Designing a nanobody against replication factor A protein 3

The target, replication factor A protein 3 from Polyporales: MSDITSPRVNSARLADHVGRHVRLAGKVLKVAGDAAIVEASDGGNVEVKILGSQAATIKDQYVEIVGQVTEPGVVKMLNCINLGDKLDMAIVDFVVEKWHSPQFSSMF

The starting binder, a 116-residue nanobody: EVQLVESGGGLVQAGGSLRLSCAASGSISSNNLMGWYRQAPGKQRVVVASISSGGTTDYSNSVKGRFTISRDNAKNTVYLQMNSLKPEDTAVYYCWLLLLSSPYYWGQGTQVTVSS

Co-folded model of the target and the binder:
């Protein structure tokens, strides 16, 4: 199951995960046809490529995108988890950085 | 679904001690990380301490030697023993829980006020 093994990332970490599946939480800034712009927890903008009817699954201001990193700054969306209209991005970014810490990663 | 319930905050004089607790309930996988962050008035949120389910701890430099984080895995409860408290430790302290596959979880916060 890709969700349980996919790391949580912010925009700065995308370059390290090209070709891999990630979980990217952020604020939806724009949805336009086959793409969305999501502001990640560290403030960086990420282009999210959307296939076909999947655009309708983006409903909330804050989301976690499950997808494949195709190049630095770009994620191809596989799934969208809607997180509501309120999310503290500083806490999200802290969680992302703890995800990658030796303290957390050594548990898996 | 997970709920976090914090307790133990209050008013204390400088040099004193408090012990915070945070009980997590719900469906919680055995591998997890729990911890505390705090936010003082007009300041950014800062990490205080964290502890893995395996017992590995991490502390911010501002609290090393004064605060001790511990946990009881059978109760899914994390504790923060705060000694040698200073006025700059005044803040709302929030418990948080990190699981591999779950949403982001944090508590409602508990106020700690350290008077001079």
């Amino acid at each position: 199951m890709s969700d349980i093994t996919s790391p949580r990332v912010n925009s700065a970490r995308l370059a390290d995960h090209v070709g891999r599946h990630v979980r990217l939480a952020g604020k939806v800034l724009k949805v336009a046809g086959d793409a969305a712009i999501v502001e990640a927890s560290d403030g960086g903008n990420v282009e999210v490529k959307i296939l076909g009817s999947q655009a309708a699954t983006i409903k909330d201001q804050y989301v976690e995108i499950v997808g494949q990193v195709t190049e630095p700054g770009v994620v191809k969306m596989l799934n969208c988890i809607n997180l509501g209209d309120k999310l503290d991005m500083a806490i999200v970014d802290f969680v992302v950085e703890k995800w990658h810490s030796p303290q957390f990663s050594s548990m898996f | 679904e997970v709920q976090l319930v914090e307790s133990g905050g209050g008013l204390v004089q400088a040099g004193g001690s408090l012990r915070l607790s945070c009980a997590a309930s719900g469906s919680i996988s055995s591998n997890n990380l729990m911890g505390w962050y705090r936010q003082a008035p007009g300041k950014q949120r800062v990490v205080v301490a964290s502890i893995s389910s395996g017992g590995t701890t991490d502390y911010s430099n501002s609290v090393k030697g004064r605060f001790t984080i511990s946990r009881d895995n059978a109760k899914n409860t994390v504790y923060l023993q705060m000694n040698s408290l200073k006025p700059e430790d005044t803040a709302v302290y929030y418990c948080w829980l990190l699981l591999l596959s779950s949403p982001y979880y944090w508590g409602q916060g508990t106020q700690v006020t350290v008077s001079s």

The site centers on a helical stretch of the target bearing Ile91, Phe94, Val95, Lys98 and Trp99. Nearby lie Gln103, Phe104, Met107 and Phe108 toward the chain's end, along with Arg8 and Asp88. The binder meets this surface with its CDR loops and part of its framework.

Every structure here is a model, and every effect on binding is a prediction drawn from those models rather than a measurement. Residues are numbered sequentially along each chain, not by an antibody scheme. Each round alters the parent, meaning the best design so far.

Round 1. The binder's Ser50, in CDR2, hydrogen-bonds to the target's Lys98 and Gln103. Is binding predicted to rise after S50Q? No, it falls, and the model cannot place the binder with confidence. There are no reliable new contacts to read, but glutamine may be too long for a spot where serine bonds at close range.

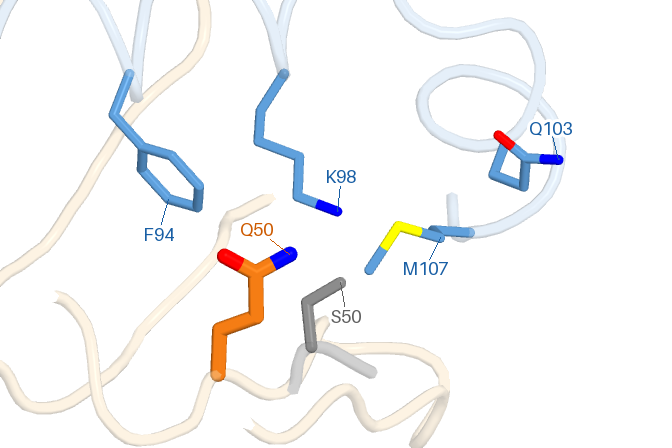
Close-up of S50Q near the target's Phe94, Lys98, Gln103 and Met107, with the old side chain gray, the new one orange and target residues blue. Throughout, dashed lines are the polar contacts of just the one model drawn; the text follows the consensus of the predictions, so the two can differ.

Round 2. Imagine a binder that differs from the parent by L33E, T56Y and W96L. Leu33 in CDR1 lies against the target's Lys98, Gln103 and Phe104, Thr56 in CDR2 bonds through its backbone to that Gln103, and Trp96 in CDR3 rests on the target's Phe94 and Lys98. How would predicted affinity compare? It is roughly unchanged, so the parent stays. Glu33 forms a salt bridge with the target's Lys98 and Tyr56 reaches its Met107, but Leu96 only grazes Phe94. The new contacts may simply offset the lost packing.

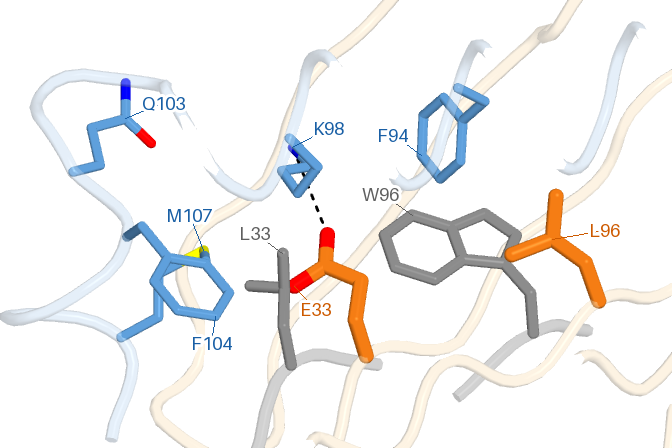
L33E and W96L beside the target's Phe94, Lys98, Gln103, Phe104 and Met107.

Round 3. The binder's Asn31, in CDR1, leans on the target's Phe108. Does N31G improve predicted binding? No, it makes it worse, though with no trustworthy pose to inspect. Glycine has no side chain to offer the ring and may also loosen the loop.

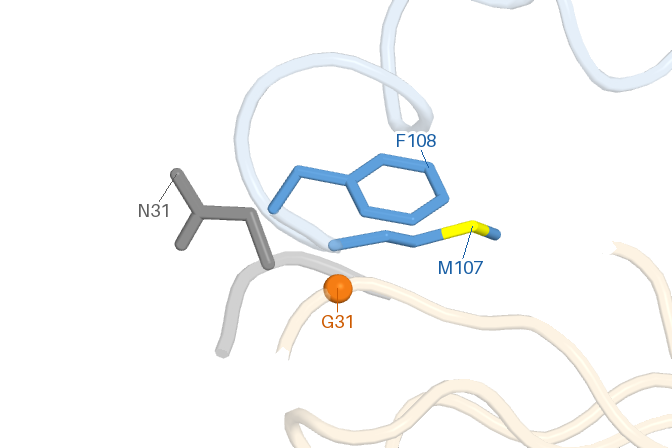
N31G near the target's Met107 and Phe108.

Round 4. The binder's Ser52, in CDR2, touches the target's Met107. Determine whether modeled binding rises after S52K. No, it falls, and the binder's placement becomes uncertain. A long, charged lysine plausibly fits poorly against this nonpolar neighbor.

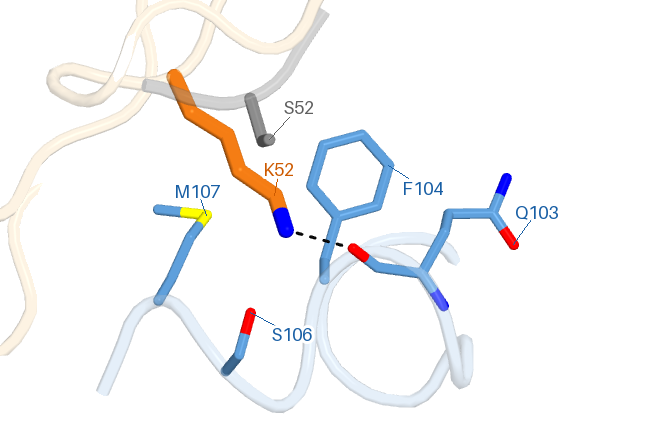
S52K with the target's Gln103, Phe104, Ser106 and Met107.

Round 5. Picture the parent with only P103V, which replaces a CDR3 proline that just brushes the target's Arg8. How would its expected affinity compare? It is lower, again without a dependable pose. So faint a contact does not explain the loss, although a branched valine might alter the loop's shape. The starting design remains the parent.

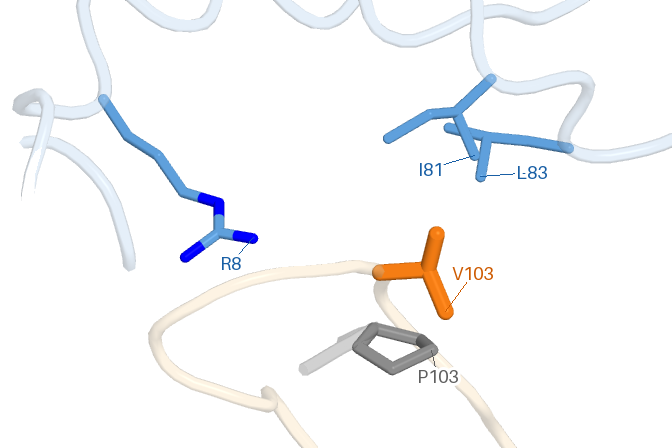
P103V near the target's Arg8, Ile81 and Leu83.

Round 6. The binder's Asn31 touches the target's Phe108, Leu33 meets its Lys98, Gln103 and Phe104, and Ser52 meets its Met107. Do N31K, L33W and S52T together improve predicted binding? Yes, and this design becomes the parent. The pose shifts, and the binder's Ser50 and Thr56 give up their hydrogen bonds. Trp33 now spreads across the target's Phe94, Val95, Lys98, Phe104, Met107 and Phe108. Thr52 bonds to the backbone of Met107 and joins Lys31 against Phe108. A broader nonpolar contact probably outweighs the lost bonds, but this round cannot credit any single change.

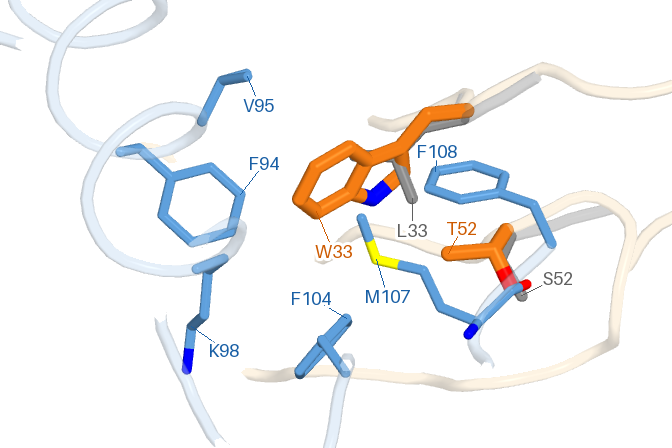
L33W and S52T among the target's Phe94, Val95, Lys98, Phe104, Met107 and Phe108, with the old binder laid onto the new pose.

Round 7. In the current pose, the binder's Pro103 rests on the target's Leu83. Is binding computed to rise after P103Q? Yes, it rises sharply, and the change is kept. Gln103 lies along both Ile81 and Leu83 on the target's strand, and the neighboring binder residue Ser102 gains a backbone hydrogen bond to the target's Arg23. Longer reach and a freer backbone may help CDR3 settle. Valine was tried here in a different parent, so the two results are not directly comparable.

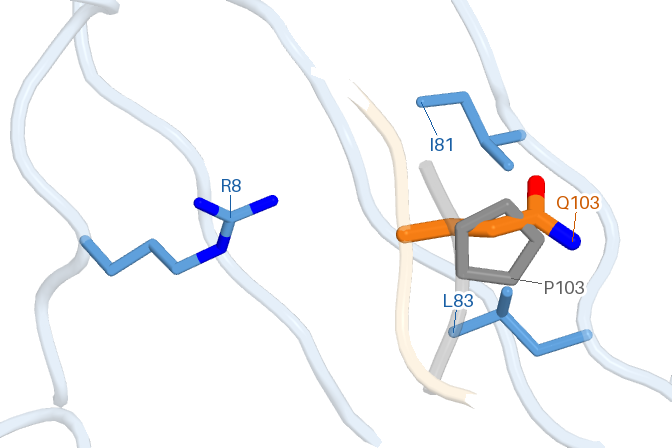
P103Q beside the target's Arg8, Ile81 and Leu83.

Round 8. Imagine the parent with D58N and L100A. Asp58 in CDR2 touches the target's Phe94 and forms a salt bridge with its Lys98. Leu100 in CDR3 covers the target's Trp99 and Phe108 and bonds through its backbone to Arg8. How would predicted affinity compare? It is much lower. Asn58 keeps contact but has no charge for the salt bridge, while Ala100 hardly reaches Phe108 and loses the rest. Either loss, or both, could be responsible.

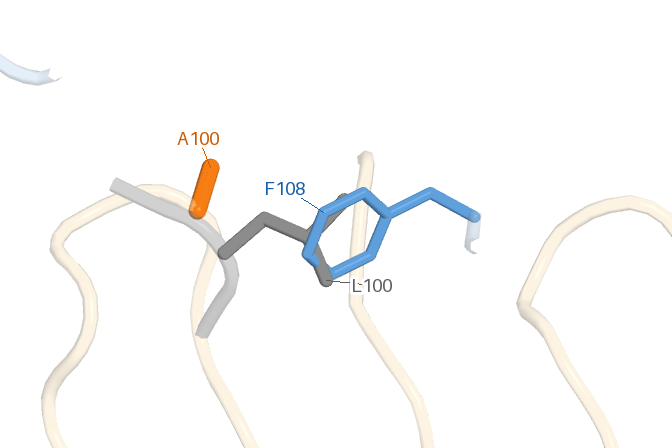
L100A near the target's Phe108, with the old binder laid onto the new pose.

Round 9. The binder's Tyr104, in CDR3, sits against the target's Leu87, Ile91, Val92 and Val95. Does Y104W improve modeled binding? No, it makes it far worse. Tryptophan touches the same residues, but the binder's Leu98 and Leu100 lose the target's Arg8, and Leu100 also leaves its Trp99. The larger ring seems to unseat the rest of the loop without gaining anything.

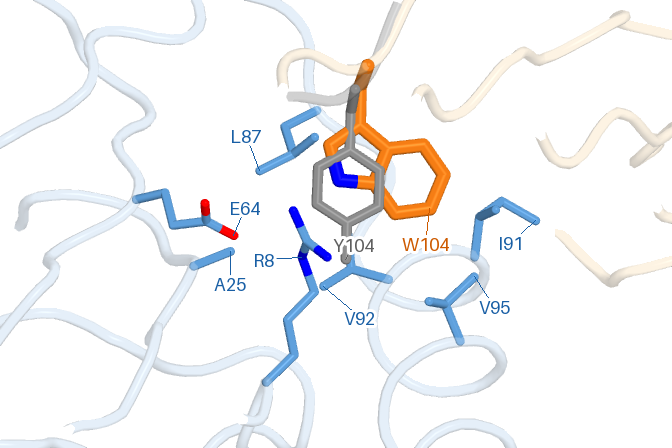
Y104W among the target's Arg8, Ala25, Glu64, Leu87, Ile91, Val92 and Val95.

Round 10. The binder's Thr52 bonds to the backbone of the target's Met107 and touches Phe108, while its Leu98, in CDR3, lies against the target's Arg8 and Val95. Determine whether predicted binding rises after T52I and L98D. No, it falls steeply. Ile52 meets the target's Phe104 and Met107 but cannot make the hydrogen bond, and the binder's Trp33 loses Met107 and Phe108. Asp98 pairs with Arg8 but leaves Val95. The new salt bridge apparently cannot make up for these losses.

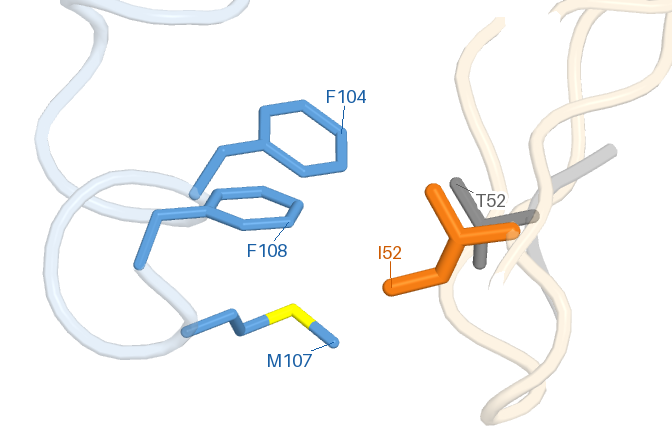
T52I with the target's Phe104, Met107 and Phe108.

Round 11. Consider a version that differs only by L99I, at a CDR3 leucine that skims the target's Arg8. How would its computed affinity compare? It is higher, and the change is carried forward. Ile99 makes the same marginal contact, and the binder's Ser50 eases away from the target's Phe94. The contacts do not account for the gain, which might come from the loop's conformation.

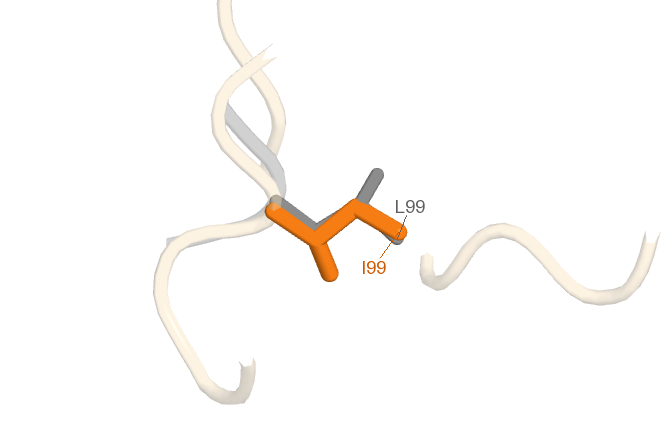
L99I, with no target residue close enough to be drawn.

Round 12. The binder's Thr52 still touches the target's Met107 and Phe108 and bonds to the Met107 backbone. Does T52V improve predicted binding? No, it makes it worse. Val52 keeps the packing, but the bond disappears and the binder's Trp33 loses Met107. Valine is nearly threonine's shape with a methyl in place of the hydroxyl, so this result suggests that the hydroxyl matters.

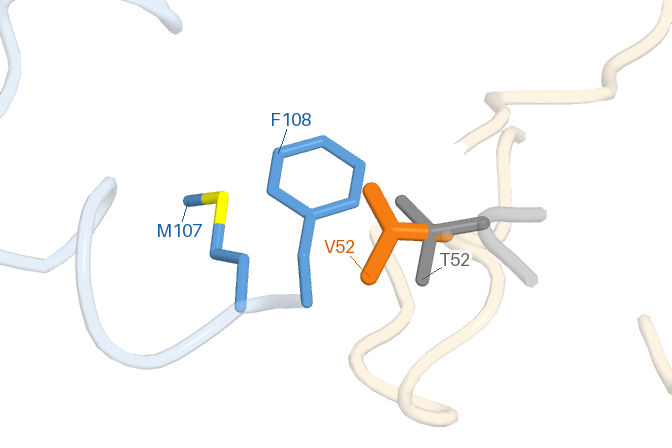
T52V beside the target's Met107 and Phe108.

Round 13. The binder's Asp58 meets the target's Phe94 and pairs with its Lys98, while the binder's own Leu98 touches the target's Arg8 and Val95. Is binding expected to rise after D58E and L98F? No, it drops a long way. Glu58 keeps the salt bridge but leaves Phe94, and Phe98 trades Arg8 for the target's Trp99. The binder's Val47 and Trp96 also lose some of their hold on the helix. The extra bulk may disturb a close fit, though the two changes cannot be separated.

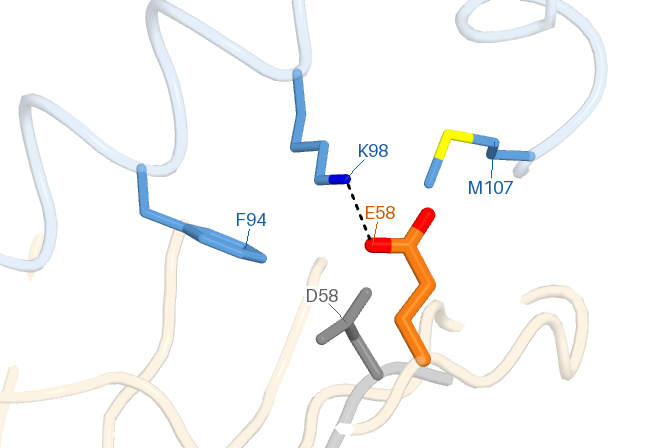
D58E near the target's Phe94, Lys98 and Met107.

Round 14. Imagine the parent with W33V alone, replacing the ring that spans the target's Phe94, Val95, Lys98, Met107 and Phe108. How would predicted affinity compare? It is far lower. Val33 reaches only Phe108, and the binder's framework residue Arg45 loses its salt bridge to the target's Asp88. Valine is probably too small to fill the space, with effects that spread across the interface.

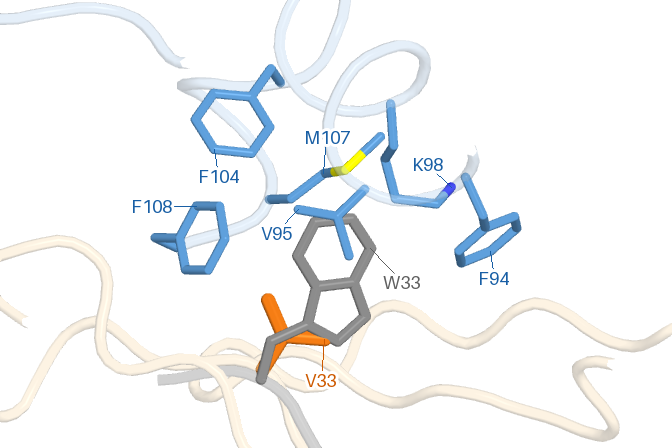
W33V among the target's Phe94, Val95, Lys98, Phe104, Met107 and Phe108.

Round 15. The binder's Ser50 is barely in contact with the target's Phe94, Thr52 holds its Met107 and Phe108, and Leu100 engages its Arg8, Trp99 and Phe108. Do S50E, T52I and L100I improve computed binding? No, they make it much worse, and no credible pose emerges. Removing the hydroxyl at position 52 may contribute, as in round 12, but the share of each change is unknown.

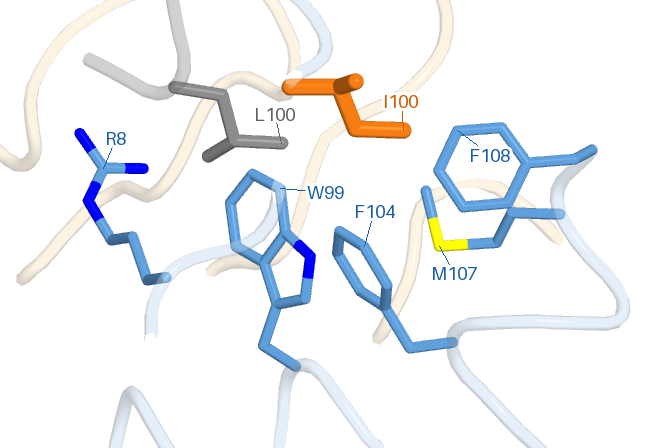
L100I near the target's Arg8, Trp99, Phe104, Met107 and Phe108.

Round 16. The binder's Lys31 forms a salt bridge with the target's Asp3 and touches Phe108, while Thr56 contacts its Met107. Determine whether predicted binding rises after K31P and T56Y. Yes, it rises, and both changes enter the parent. Pro31 gives up the salt bridge and nestles against the target's Ile4 and Phe108, and Tyr56 lies on Met107. Proline may steady CDR1 and tyrosine may cover the methionine better, but neither is tested alone.

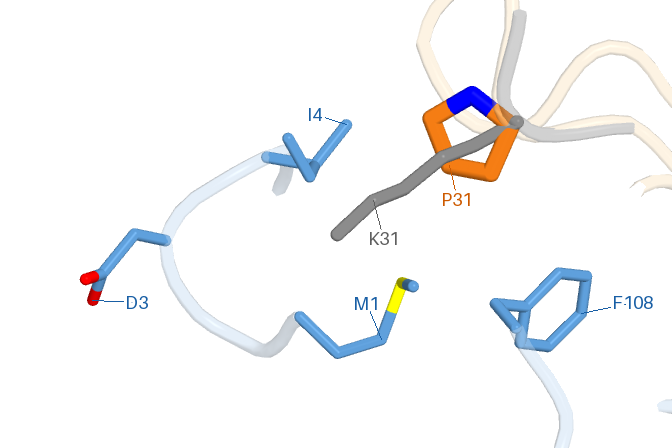
K31P with the target's Met1, Asp3, Ile4 and Phe108.

Round 17. Suppose the only change is W33F, at the tryptophan touching the target's Phe94, Val95, Lys98, Met107 and Phe108. How would modeled affinity compare? It is much lower, and the parent stands. Phe33 retains only Val95 and Lys98, while the binder's Pro31 loses the target's Ile4 and Asp58 loses its Phe94. An aromatic ring alone seems insufficient, since the smaller one no longer links the helix to the chain's end.

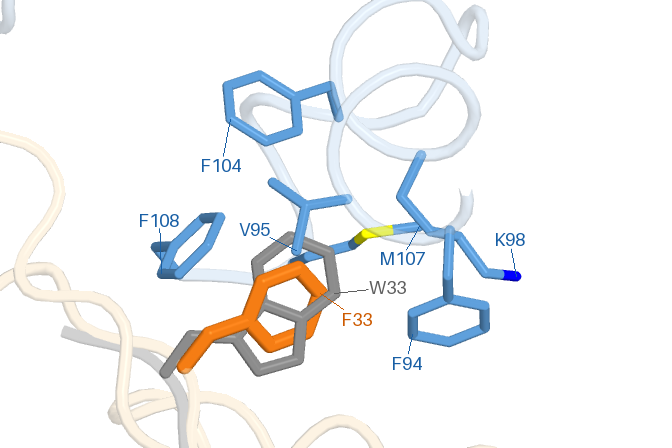
W33F among the target's Phe94, Val95, Lys98, Phe104, Met107 and Phe108.

The best design overall comes from round 16 and differs from the start by N31P, L33W, S52T, T56Y, L99I and P103Q. It is predicted to bind far better than the start, with a confidently modeled interface.

Its sequence: EVQLVESGGGLVQAGGSLRLSCAASGSISSPNWMGWYRQAPGKQRVVVASITSGGYTDYSNSVKGRFTISRDNAKNTVYLQMNSLKPEDTAVYYCWLLILSSQYYWGQGTQVTVSS

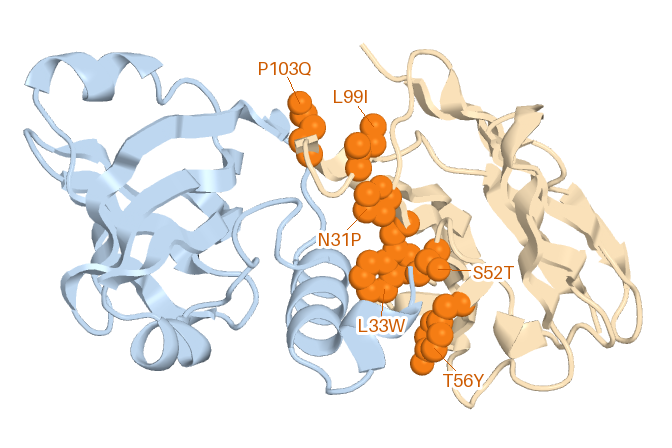
The whole final complex, with the target pale blue, the binder pale orange and the side chains that differ from the start as orange spheres.

For this target, the predictions favor broad nonpolar packing secured by well-placed polar contacts. The clearest preferences, each supported by single changes, are at binder positions 33, 52, 103 and 104. Tryptophan at 33 spans the target's surface from Phe94 to Phe108, and threonine at 52 offers a hydroxyl to its Met107 backbone. Glutamine at 103 reaches the target's Ile81 and Leu83, and tyrosine at 104 fits against its Arg8, Val92 and Val95. Isoleucine at 99 is also favored, for reasons the contacts leave open.

Evidence from combined changes is less direct. It favors the binder's Pro31 against the target's Ile4 and Phe108, Tyr56 on its Met107 and Asp58 opposite its Lys98, with leucines at binder positions 98 and 100 covering Val95 and Trp99. The binder's Tyr37, Val47, Trp96 and Trp106 pack around the target's Ile91, and Arg45 pairs with its Asp88, though of these only Trp96 is ever varied.

The predictions argue against shrinking binder position 33, enlarging 104, or putting lysine or a purely nonpolar side chain at 52. Glycine at 31, glutamine at 50 and valine at 103 are also disfavored, although those results come from the starting design and lack reliable poses. A new salt bridge is no assurance of a predicted gain when packing is lost along with it.